The starting design is a 91-residue helical minibinder directed at the PDZ domain of the probable periplasmic serine endoprotease DegP-like from Rickettsia conorii.

Target sequence: LKKDGKVSRGRLGVTIQDLTEDISEGLGLKNTRGVLVAKVQEDGPGDKAGIKTGDIIIEFADIPVKNTKKLRVIIADAPIDQEVKVKILRDK

Starting binder sequence: SNYNLSRSERGKVFINLGAFISKQKRRGKSAEEAVRLAERRAREKGVELSEEEKESLRRFYEVATGKRSFRSFLKTARVAQENVRQVRDVV

This is the structural model for those sequences.
Amino acid sequence: LKKDGKVSRGRLGVTIQDLTEDISEGLGLKNTRGVLVAKVQEDGPGDKAGIKTGDIIIEFADIPVKNTKKLRVIIADAPIDQEVKVKILRDK
Amino acid sequence: SNYNLSRSERGKVFINLGAFISKQKRRGKSAEEAVRLAERRAREKGVELSEEEKESLRRFYEVATGKRSFRSFLKTARVAQENVRQVRDVV
């Protein structure tokens, strides 16, 4: 299910990786578009925004996120000192 | 193990192996065959699994049932926990 969160530019405090077919199948996803959140730094921006291990980031600052390369570009271009919306897919 | 991959890249391979283990279980492979196949796949990526990593995958095989078990695997995987401080992969 999708969930919105807000974080400051530059750091989410999460470890990410691209989806593979095996990961997507194991999570019940329709495709491999999106970015897996592998770890969330305790008390980091992502943790405070409610991001959890296993979430799939699909949109950042209203821009679709298909893989880690795209996400890094979006974050690099994001406004400094402004919260941005992060959309995720989450199982329950 | 003696290999040249960064800890971050090794961790990504290991996370993929967890998903692979779940797939092999769904395909009816035994725990031992699933771990042997995971070991082969790791070596194809330049990773020699430690005995602790193999045991971690075997433990995961025993409880793998779907999406919830994979999320639990992510939280307890030794390599993934060591990556919490990786700045390059932290956004």

Binder helix 1 lies along the target from Gln17 to Glu25, and helix 2 adds a salt bridge to target Asp22. Helix 4 covers a patch that includes target Leu27, Leu36 and Thr53, helix 5 reaches target Thr15, Lys39 and Gln41, and the binder's last residue rests against target Leu12.

All structures and binding effects described here are computational predictions, not measurements. Each variant is made from the best design so far, called the reference, and compared with it. Substitutions are always in the binder, and target residues are identified as such.

## Variant 1: position 23

Lysine 23, which forms a salt bridge from helix 1 to target Asp22, is changed to arginine. Computed binding is essentially unaltered, and the starting design remains the reference. Arginine keeps that bridge and adds another to target Glu25, while binder Phe20 comes against target Asp22. The extra ion pair may be too exposed to water to contribute much.

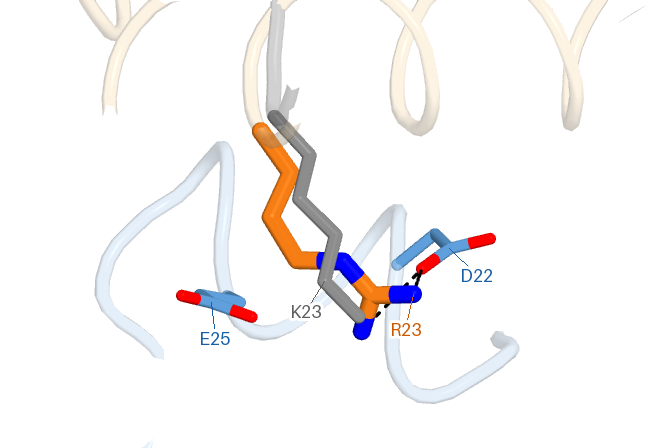
Lysine 23 to arginine beside target Asp22 and Glu25, with the old side chain gray, the new one orange and target residues blue. These views use one predicted model apiece and draw its polar contacts as dashes; the text counts only contacts that most of the models share.

## Variant 2: positions 12, 15 and 89

The substitutions are lysine 12 to asparagine, isoleucine 15 to tyrosine and aspartate 89 to valine. Lys12 and Ile15, in helix 1, both touch target Gln17, and Lys12 lies near the like charge of target Arg72. Asp89, in the C-terminal tail, has no stable contact.

The binder bearing these changes is predicted to stick less well than the reference and is set aside. It cannot be placed reliably on the target, so the loss is not traceable to any one substitution.

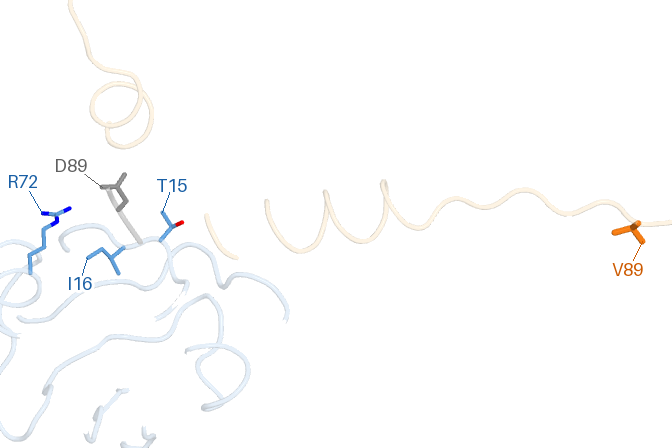
Aspartate 89 to valine, overlaid on the reference pose, with target Thr15, Ile16 and Arg72.

## Variant 3: positions 16, 67 and 91

This variant combines asparagine 16 to isoleucine, lysine 67 to tryptophan and valine 91 to isoleucine. Asn16 in helix 1 hydrogen-bonds to target Gln17 and Thr20. Lys67 in helix 4 touches target Leu27 and pairs with target Asp91, and the terminal Val91 touches target Leu12.

With these changes, the binder is expected to bind far more tightly, and it becomes the reference. Ile16 lies against target Thr20, Asp22 and Ile23. Trp67 contacts target Leu27, Gly54, Arg90 and Asp91, with a hydrogen bond to the glycine's backbone. Ile91 makes backbone hydrogen bonds with target Leu12, Gly13 and Val14, and nestles among target Leu12, Val14, Ile16, Leu71 and Ile75.

This resembles the usual way a PDZ domain grips a C-terminus. The seated tail and added nonpolar contact plausibly explain the gain, although no single substitution can be credited.

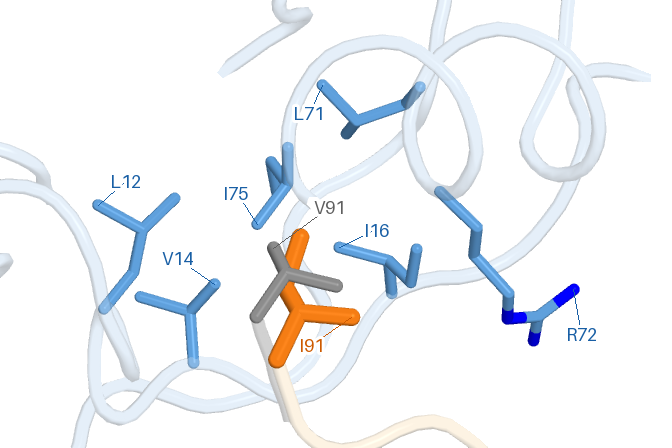
Valine 91 to isoleucine among target Leu12, Val14, Ile16, Leu71, Arg72 and Ile75.

## Variant 4: positions 12, 70 and 89

The substitutions are lysine 12 to methionine, phenylalanine 70 to methionine and aspartate 89 to asparagine. Lys12 contacts target Gln17, and Phe70 in helix 4 rests on target Leu27 and Leu36. Asp89 now pairs with the backbone of target Ile16 and forms a salt bridge with target Arg72.

The variant is modelled as a severely compromised binder, with no dependable pose, and is dropped. Loss of the aromatic ring or the negative charge could contribute, but the three effects are not separated.

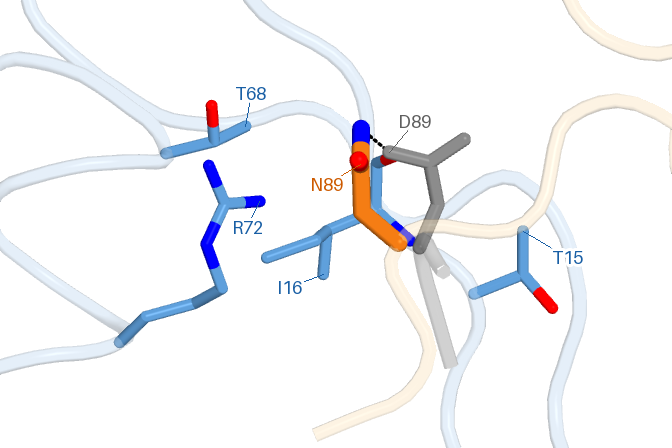
Aspartate 89 to asparagine, with target Thr15, Ile16, Thr68 and Arg72.

## Variant 5: positions 1, 67 and 91

Here serine 1 is changed to glycine, tryptophan 67 to tyrosine and isoleucine 91 to valine. Ser1 has no lasting contact, Trp67 spans the patch around target Gly54, and Ile91 occupies the nonpolar pocket.

In silico, affinity declines sharply relative to the reference, which is retained. Tyr67 still touches target Gly54, Arg90 and Asp91 but lacks the hydrogen bond and the contact with target Leu27. Val91 keeps the backbone pairing, exchanging side-chain contacts with target Val14 and Leu71 for target Arg72. Loss of the indole ring is a plausible cause, though it is not isolated here.

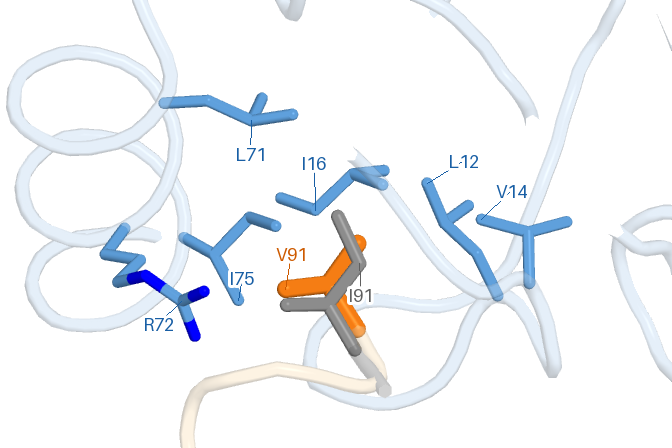
Isoleucine 91 to valine among target Leu12, Val14, Ile16, Leu71, Arg72 and Ile75.

## Variant 6: position 23

Lysine 23, whose salt bridge now runs to target Glu25, is changed to alanine. The computation gives tighter binding, and this variant becomes the reference. Ala23 still touches target Glu25, binder Arg27 takes over the salt bridge, and binder Ser22 meets target Gly26. A short side chain may let helix 1 settle against the target while a neighbour supplies the charge.

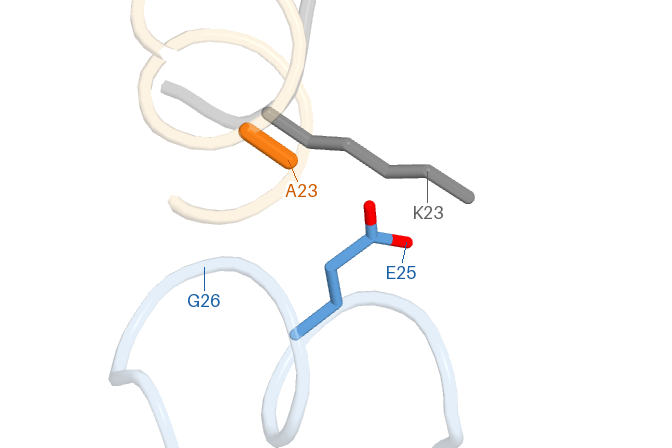
Lysine 23 to alanine beside target Glu25 and Gly26.

## Variant 7: position 19

Alanine 19, which faces target Ile23 from helix 1, is changed to glutamate. The binder bearing glutamate is predicted to stick far worse than the reference and is not kept. No reliable pose emerges. A longer, charged side chain probably fits poorly against the nonpolar target Ile23, and nearby target Asp22 may repel it.

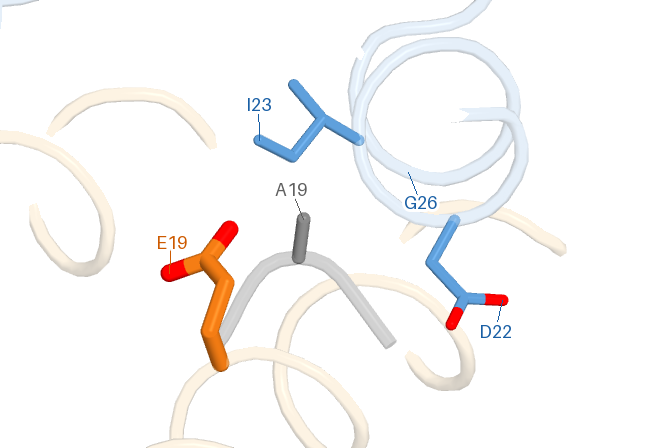
Alanine 19 to glutamate, overlaid on the reference pose, with target Asp22, Ile23 and Gly26.

## Variant 8: positions 20, 71 and 91

The substitutions are phenylalanine 20 to isoleucine, arginine 71 to tyrosine and isoleucine 91 to valine. Phe20 in helix 1 only grazes target Asp22. Arg71 in helix 4 hydrogen-bonds to the backbone of target Thr53, near the like charge of target Lys52, and Ile91 sits in the pocket.

This combination is expected to bind far more loosely, and the reference stands. Its placement is uncertain, leaving no contacts from which to apportion the loss.

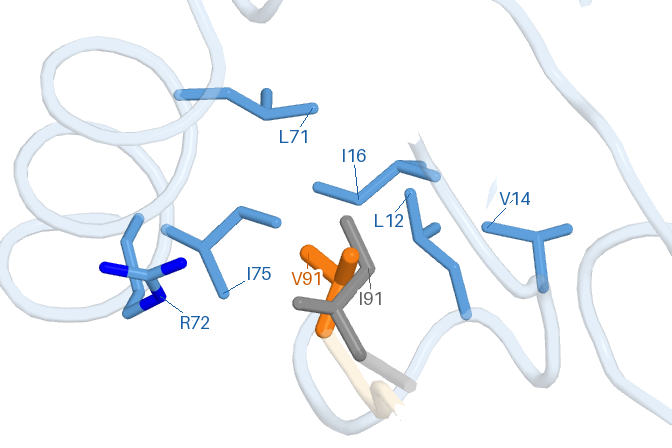
Isoleucine 91 to valine, with target Leu12, Val14, Ile16, Leu71, Arg72 and Ile75.

## Variant 9: positions 26, 70 and 75

This variant carries arginine 26 to methionine, phenylalanine 70 to arginine and lysine 75 to arginine. Arg26 in helix 1 hydrogen-bonds to the backbone of target Glu25 and Gly26. In helix 4, Phe70 covers target Leu27 and Leu36, and Lys75 touches target Thr53.

It behaves in the prediction as a much poorer binder, without a well-defined pose, and is discarded. Methionine cannot donate arginine's hydrogen bonds, and a charge at position 70 would face two target leucines. Either could be costly, but neither is tested alone.

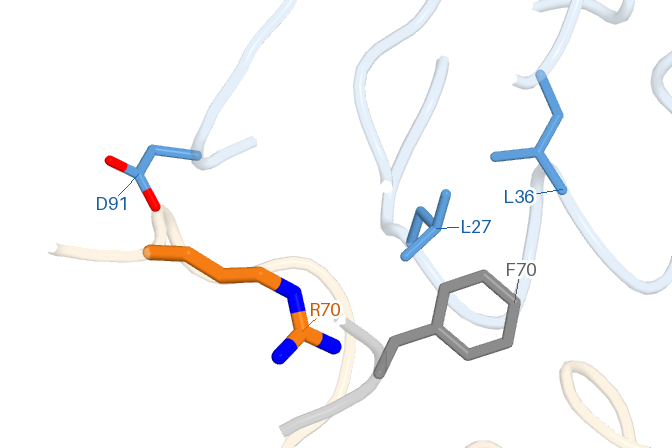
Phenylalanine 70 to arginine, overlaid on the reference pose, with target Leu27, Leu36 and Asp91.

## Variant 10: position 20

Phenylalanine 20, in marginal contact with target Asp22, is changed to leucine. Modelled affinity falls far below that of the reference, so phenylalanine stays. Leu20 does contact target Asp22, but binder Ser22 leaves target Gly26 and some helix 4 contacts shift. These small changes do not explain so large a loss. The ring may help support the binder's own fold.

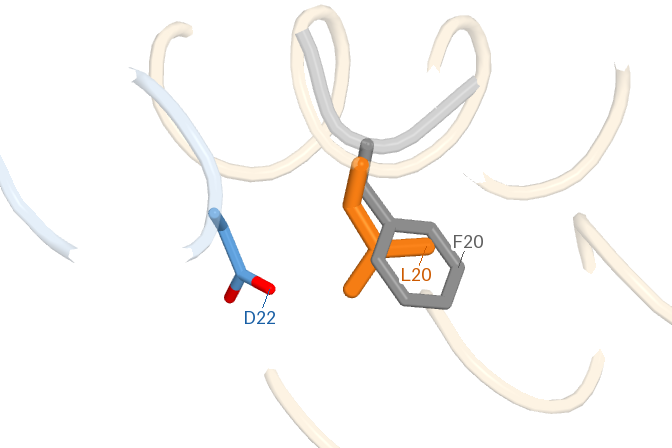
Phenylalanine 20 to leucine beside target Asp22.

## Variant 11: position 85

Arginine 85, in helix 5 near the like charge of target Lys39, is changed to lysine. Computed binding is about the same, and the reference is kept. Lys85 makes no persistent target contact, which suggests that the apparent repulsion at this peripheral site costs little.

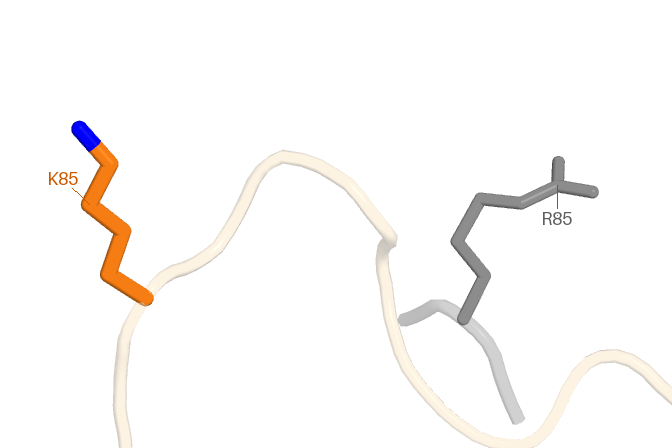
Arginine 85 to lysine, with the reference binder overlaid on the new pose and no target residue near enough to draw.

## Variant 12: position 91

Isoleucine 91 is changed to valine on its own. The isoleucine side chain touches target Leu12, Val14, Ile16, Leu71 and Ile75.

The binder bearing valine is predicted to stick better than the reference and replaces it. Val91 preserves the backbone hydrogen bonds and contacts target Leu12, Ile16, Arg72 and Ile75, so the smaller side chain may fit the pocket more comfortably. By inference, the gain in variant 3 and the losses in variants 5 and 8 come from their other substitutions, although the backgrounds are not all identical.

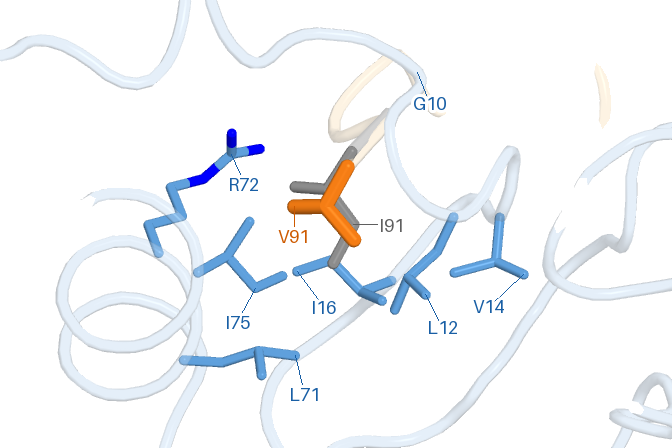
Isoleucine 91 to valine, with target Gly10, Leu12, Val14, Ile16, Leu71, Arg72 and Ile75.

## Variant 13: position 22

Serine 22, which touches target Gly26 from helix 1, is changed to isoleucine. On this binder, the substitution gives far looser predicted binding, and the reference is unchanged. The binder adopts a different pose, in which Ile22 just brushes target Gly54. The contacts do not reveal why it moves.

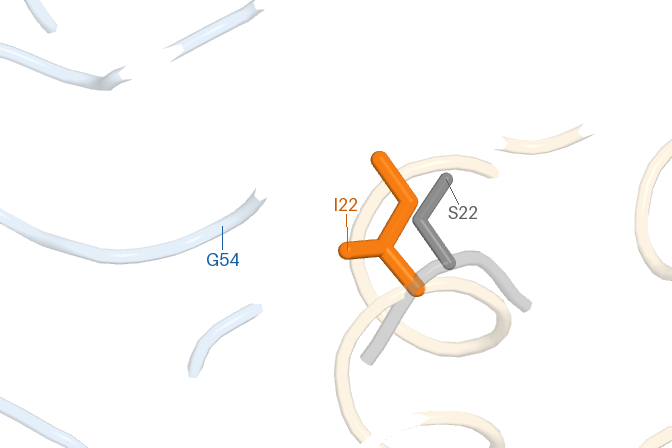
Serine 22 to isoleucine near target Gly54, with the reference binder overlaid on the new pose.

## Variant 14: positions 26, 70 and 71

The substitutions are arginine 26 to histidine, phenylalanine 70 to tyrosine and arginine 71 to histidine. Arg26 hydrogen-bonds to the target backbone at Glu25 and Gly26, and Arg71 does so at target Thr53. Phe70 lies on target Leu27 and Leu36.

The variant is modelled as a greatly weakened binder that cannot be positioned with confidence, and it is dropped. Histidine may be too short to keep the arginines' hydrogen bonds, and tyrosine brings a hydroxyl to a nonpolar patch. Their separate contributions are unknown.

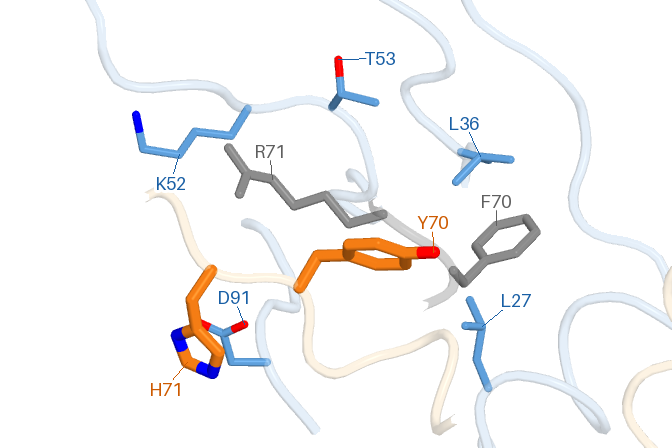
Phenylalanine 70 to tyrosine and arginine 71 to histidine, overlaid on the reference pose, with target Leu27, Leu36, Lys52, Thr53 and Asp91.

## Variant 15: position 67

Tryptophan 67 is changed to phenylalanine. In the current reference, the tryptophan touches target Leu27 and the target segments Gly54 to Ile56 and Leu89 to Lys92.

In silico, affinity declines, and tryptophan is retained. Phe67 reaches only target Leu27, Leu29, Ile56 and Asp91. The smaller ring apparently covers this broad patch less well, consistent with the tyrosine in variant 5.

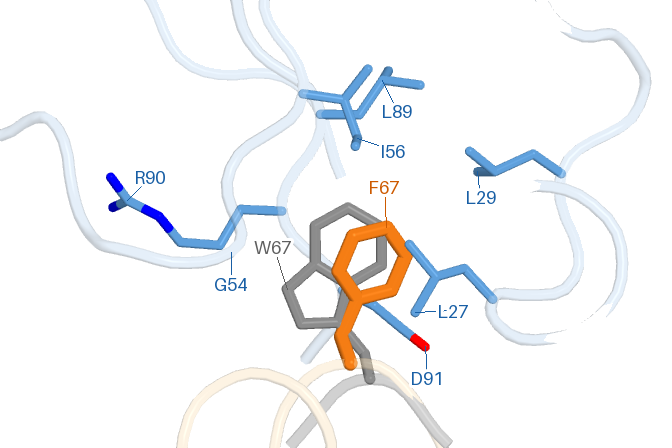
Tryptophan 67 to phenylalanine, with target Leu27, Leu29, Gly54, Ile56, Leu89, Arg90 and Asp91.

## Variant 16: positions 22, 77 and 87

This variant combines serine 22 to isoleucine, alanine 77 to aspartate and valine 87 to methionine. Ser22 touches target Gly26, Ala77 lies in a loop without a stable target contact, and Val87 in the tail touches target Thr15.

Tighter binding is computed, and all three substitutions pass into the new reference. Met87 extends across target Thr15, Gln17 and Ala38, Ile22 stays on target Gly26, and Asp77 has no regular partner on the target. Methionine's longer reach may account for the gain, but it is not isolated. Because Ile22 alone fares so poorly in variant 13, its effect appears to depend on the accompanying changes.

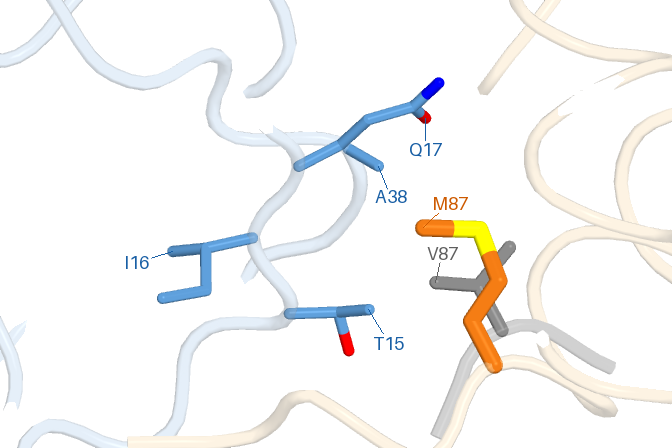
Valine 87 to methionine, with target Thr15, Ile16, Gln17 and Ala38.

## Variant 17: position 16

Isoleucine 16, which lies against target Thr20, Asp22 and Ile23, is changed to threonine. The resulting binder is predicted to stick about as well as the reference, which is kept. Thr16 still touches target Asp22 and Ile23 and adds a hydrogen bond to target Gln17, perhaps offsetting the lost nonpolar surface. This tolerance hints that Trp67 matters more than binder Ile16 in variant 3.

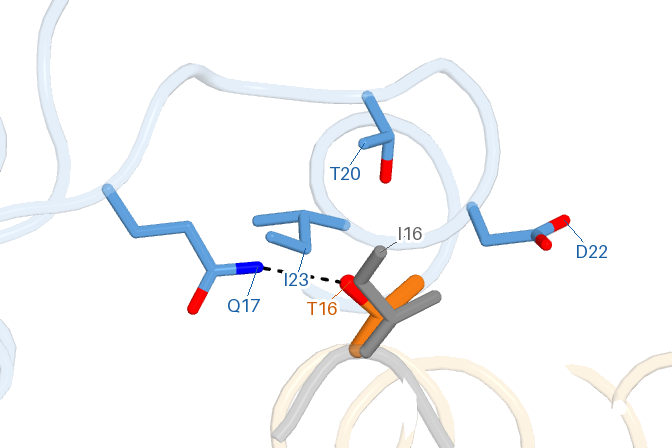
Isoleucine 16 to threonine, with target Gln17, Thr20, Asp22 and Ile23.

## Variant 18: positions 1, 67 and 89

The substitutions are serine 1 to asparagine, tryptophan 67 to glutamate and aspartate 89 to glutamate. Ser1 has no lasting contact, and Trp67 lies on target Gly54, Arg90 and Asp91. Asp89 pairs with the backbone of target Ile16 and the charge of target Arg72.

The variant is expected to bind far more loosely and is not kept. It has no trustworthy pose. Glu67 removes the large ring and would put a negative charge near target Asp91, while the longer Glu89 may disturb the salt bridge. The effects cannot be separated.

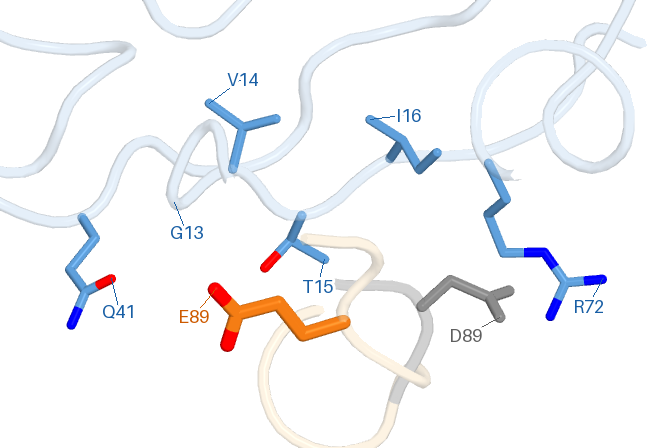
Aspartate 89 to glutamate, with target Gly13, Val14, Thr15, Ile16, Gln41 and Arg72.

## The resulting design

The best design overall is variant 16, which has a confidently modelled interface and far better predicted binding than the start. It differs from the start by Ile16, Ile22, Ala23, Trp67, Asp77 and Met87.

Final binder sequence: SNYNLSRSERGKVFIILGAFIIAQKRRGKSAEEAVRLAERRAREKGVELSEEEKESLRRFYEVATGWRSFRSFLKTDRVAQENVRQMRDVV

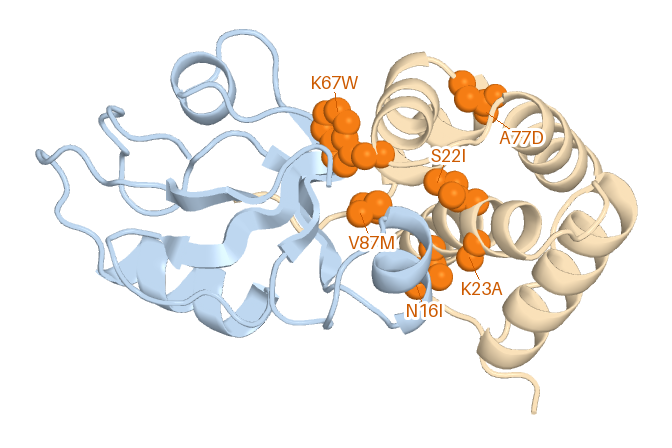
The final complex, with the target pale blue, the binder pale orange and side chains that differ from the start as orange spheres.

The predictions favor a binder that engages three areas of this target. The first is the peptide groove, where the binder's tail pairs with the target backbone at Leu12 to Val14 and at Ile16. Valine is preferred to isoleucine at binder position 91. The best design also has Asp89 opposite target Arg72 and a long nonpolar side chain at position 87, although neither is tested alone.

The second is the surface under helix 4. Here the predictions favor tryptophan over a smaller ring at position 67, beside target Gly54, Arg90 and Asp91. Combined substitutions, which are weaker evidence, support keeping Phe70 on target Leu27 and Leu36, keeping Arg71 at target Thr53, and avoiding charges in place of either ring.

The third is the target stretch from Gln17 to Gly26, under helix 1. Alanine is favored at positions 19 and 23, with Arg26, Arg27 and helix 2's Arg41 supplying hydrogen bonds and salt bridges around them, while position 16 accepts isoleucine or threonine. The predictions argue against glutamate at position 19, isoleucine at position 22 without its accompanying substitutions, and replacing Phe20 with an aliphatic residue, even though its ring makes little contact with the target.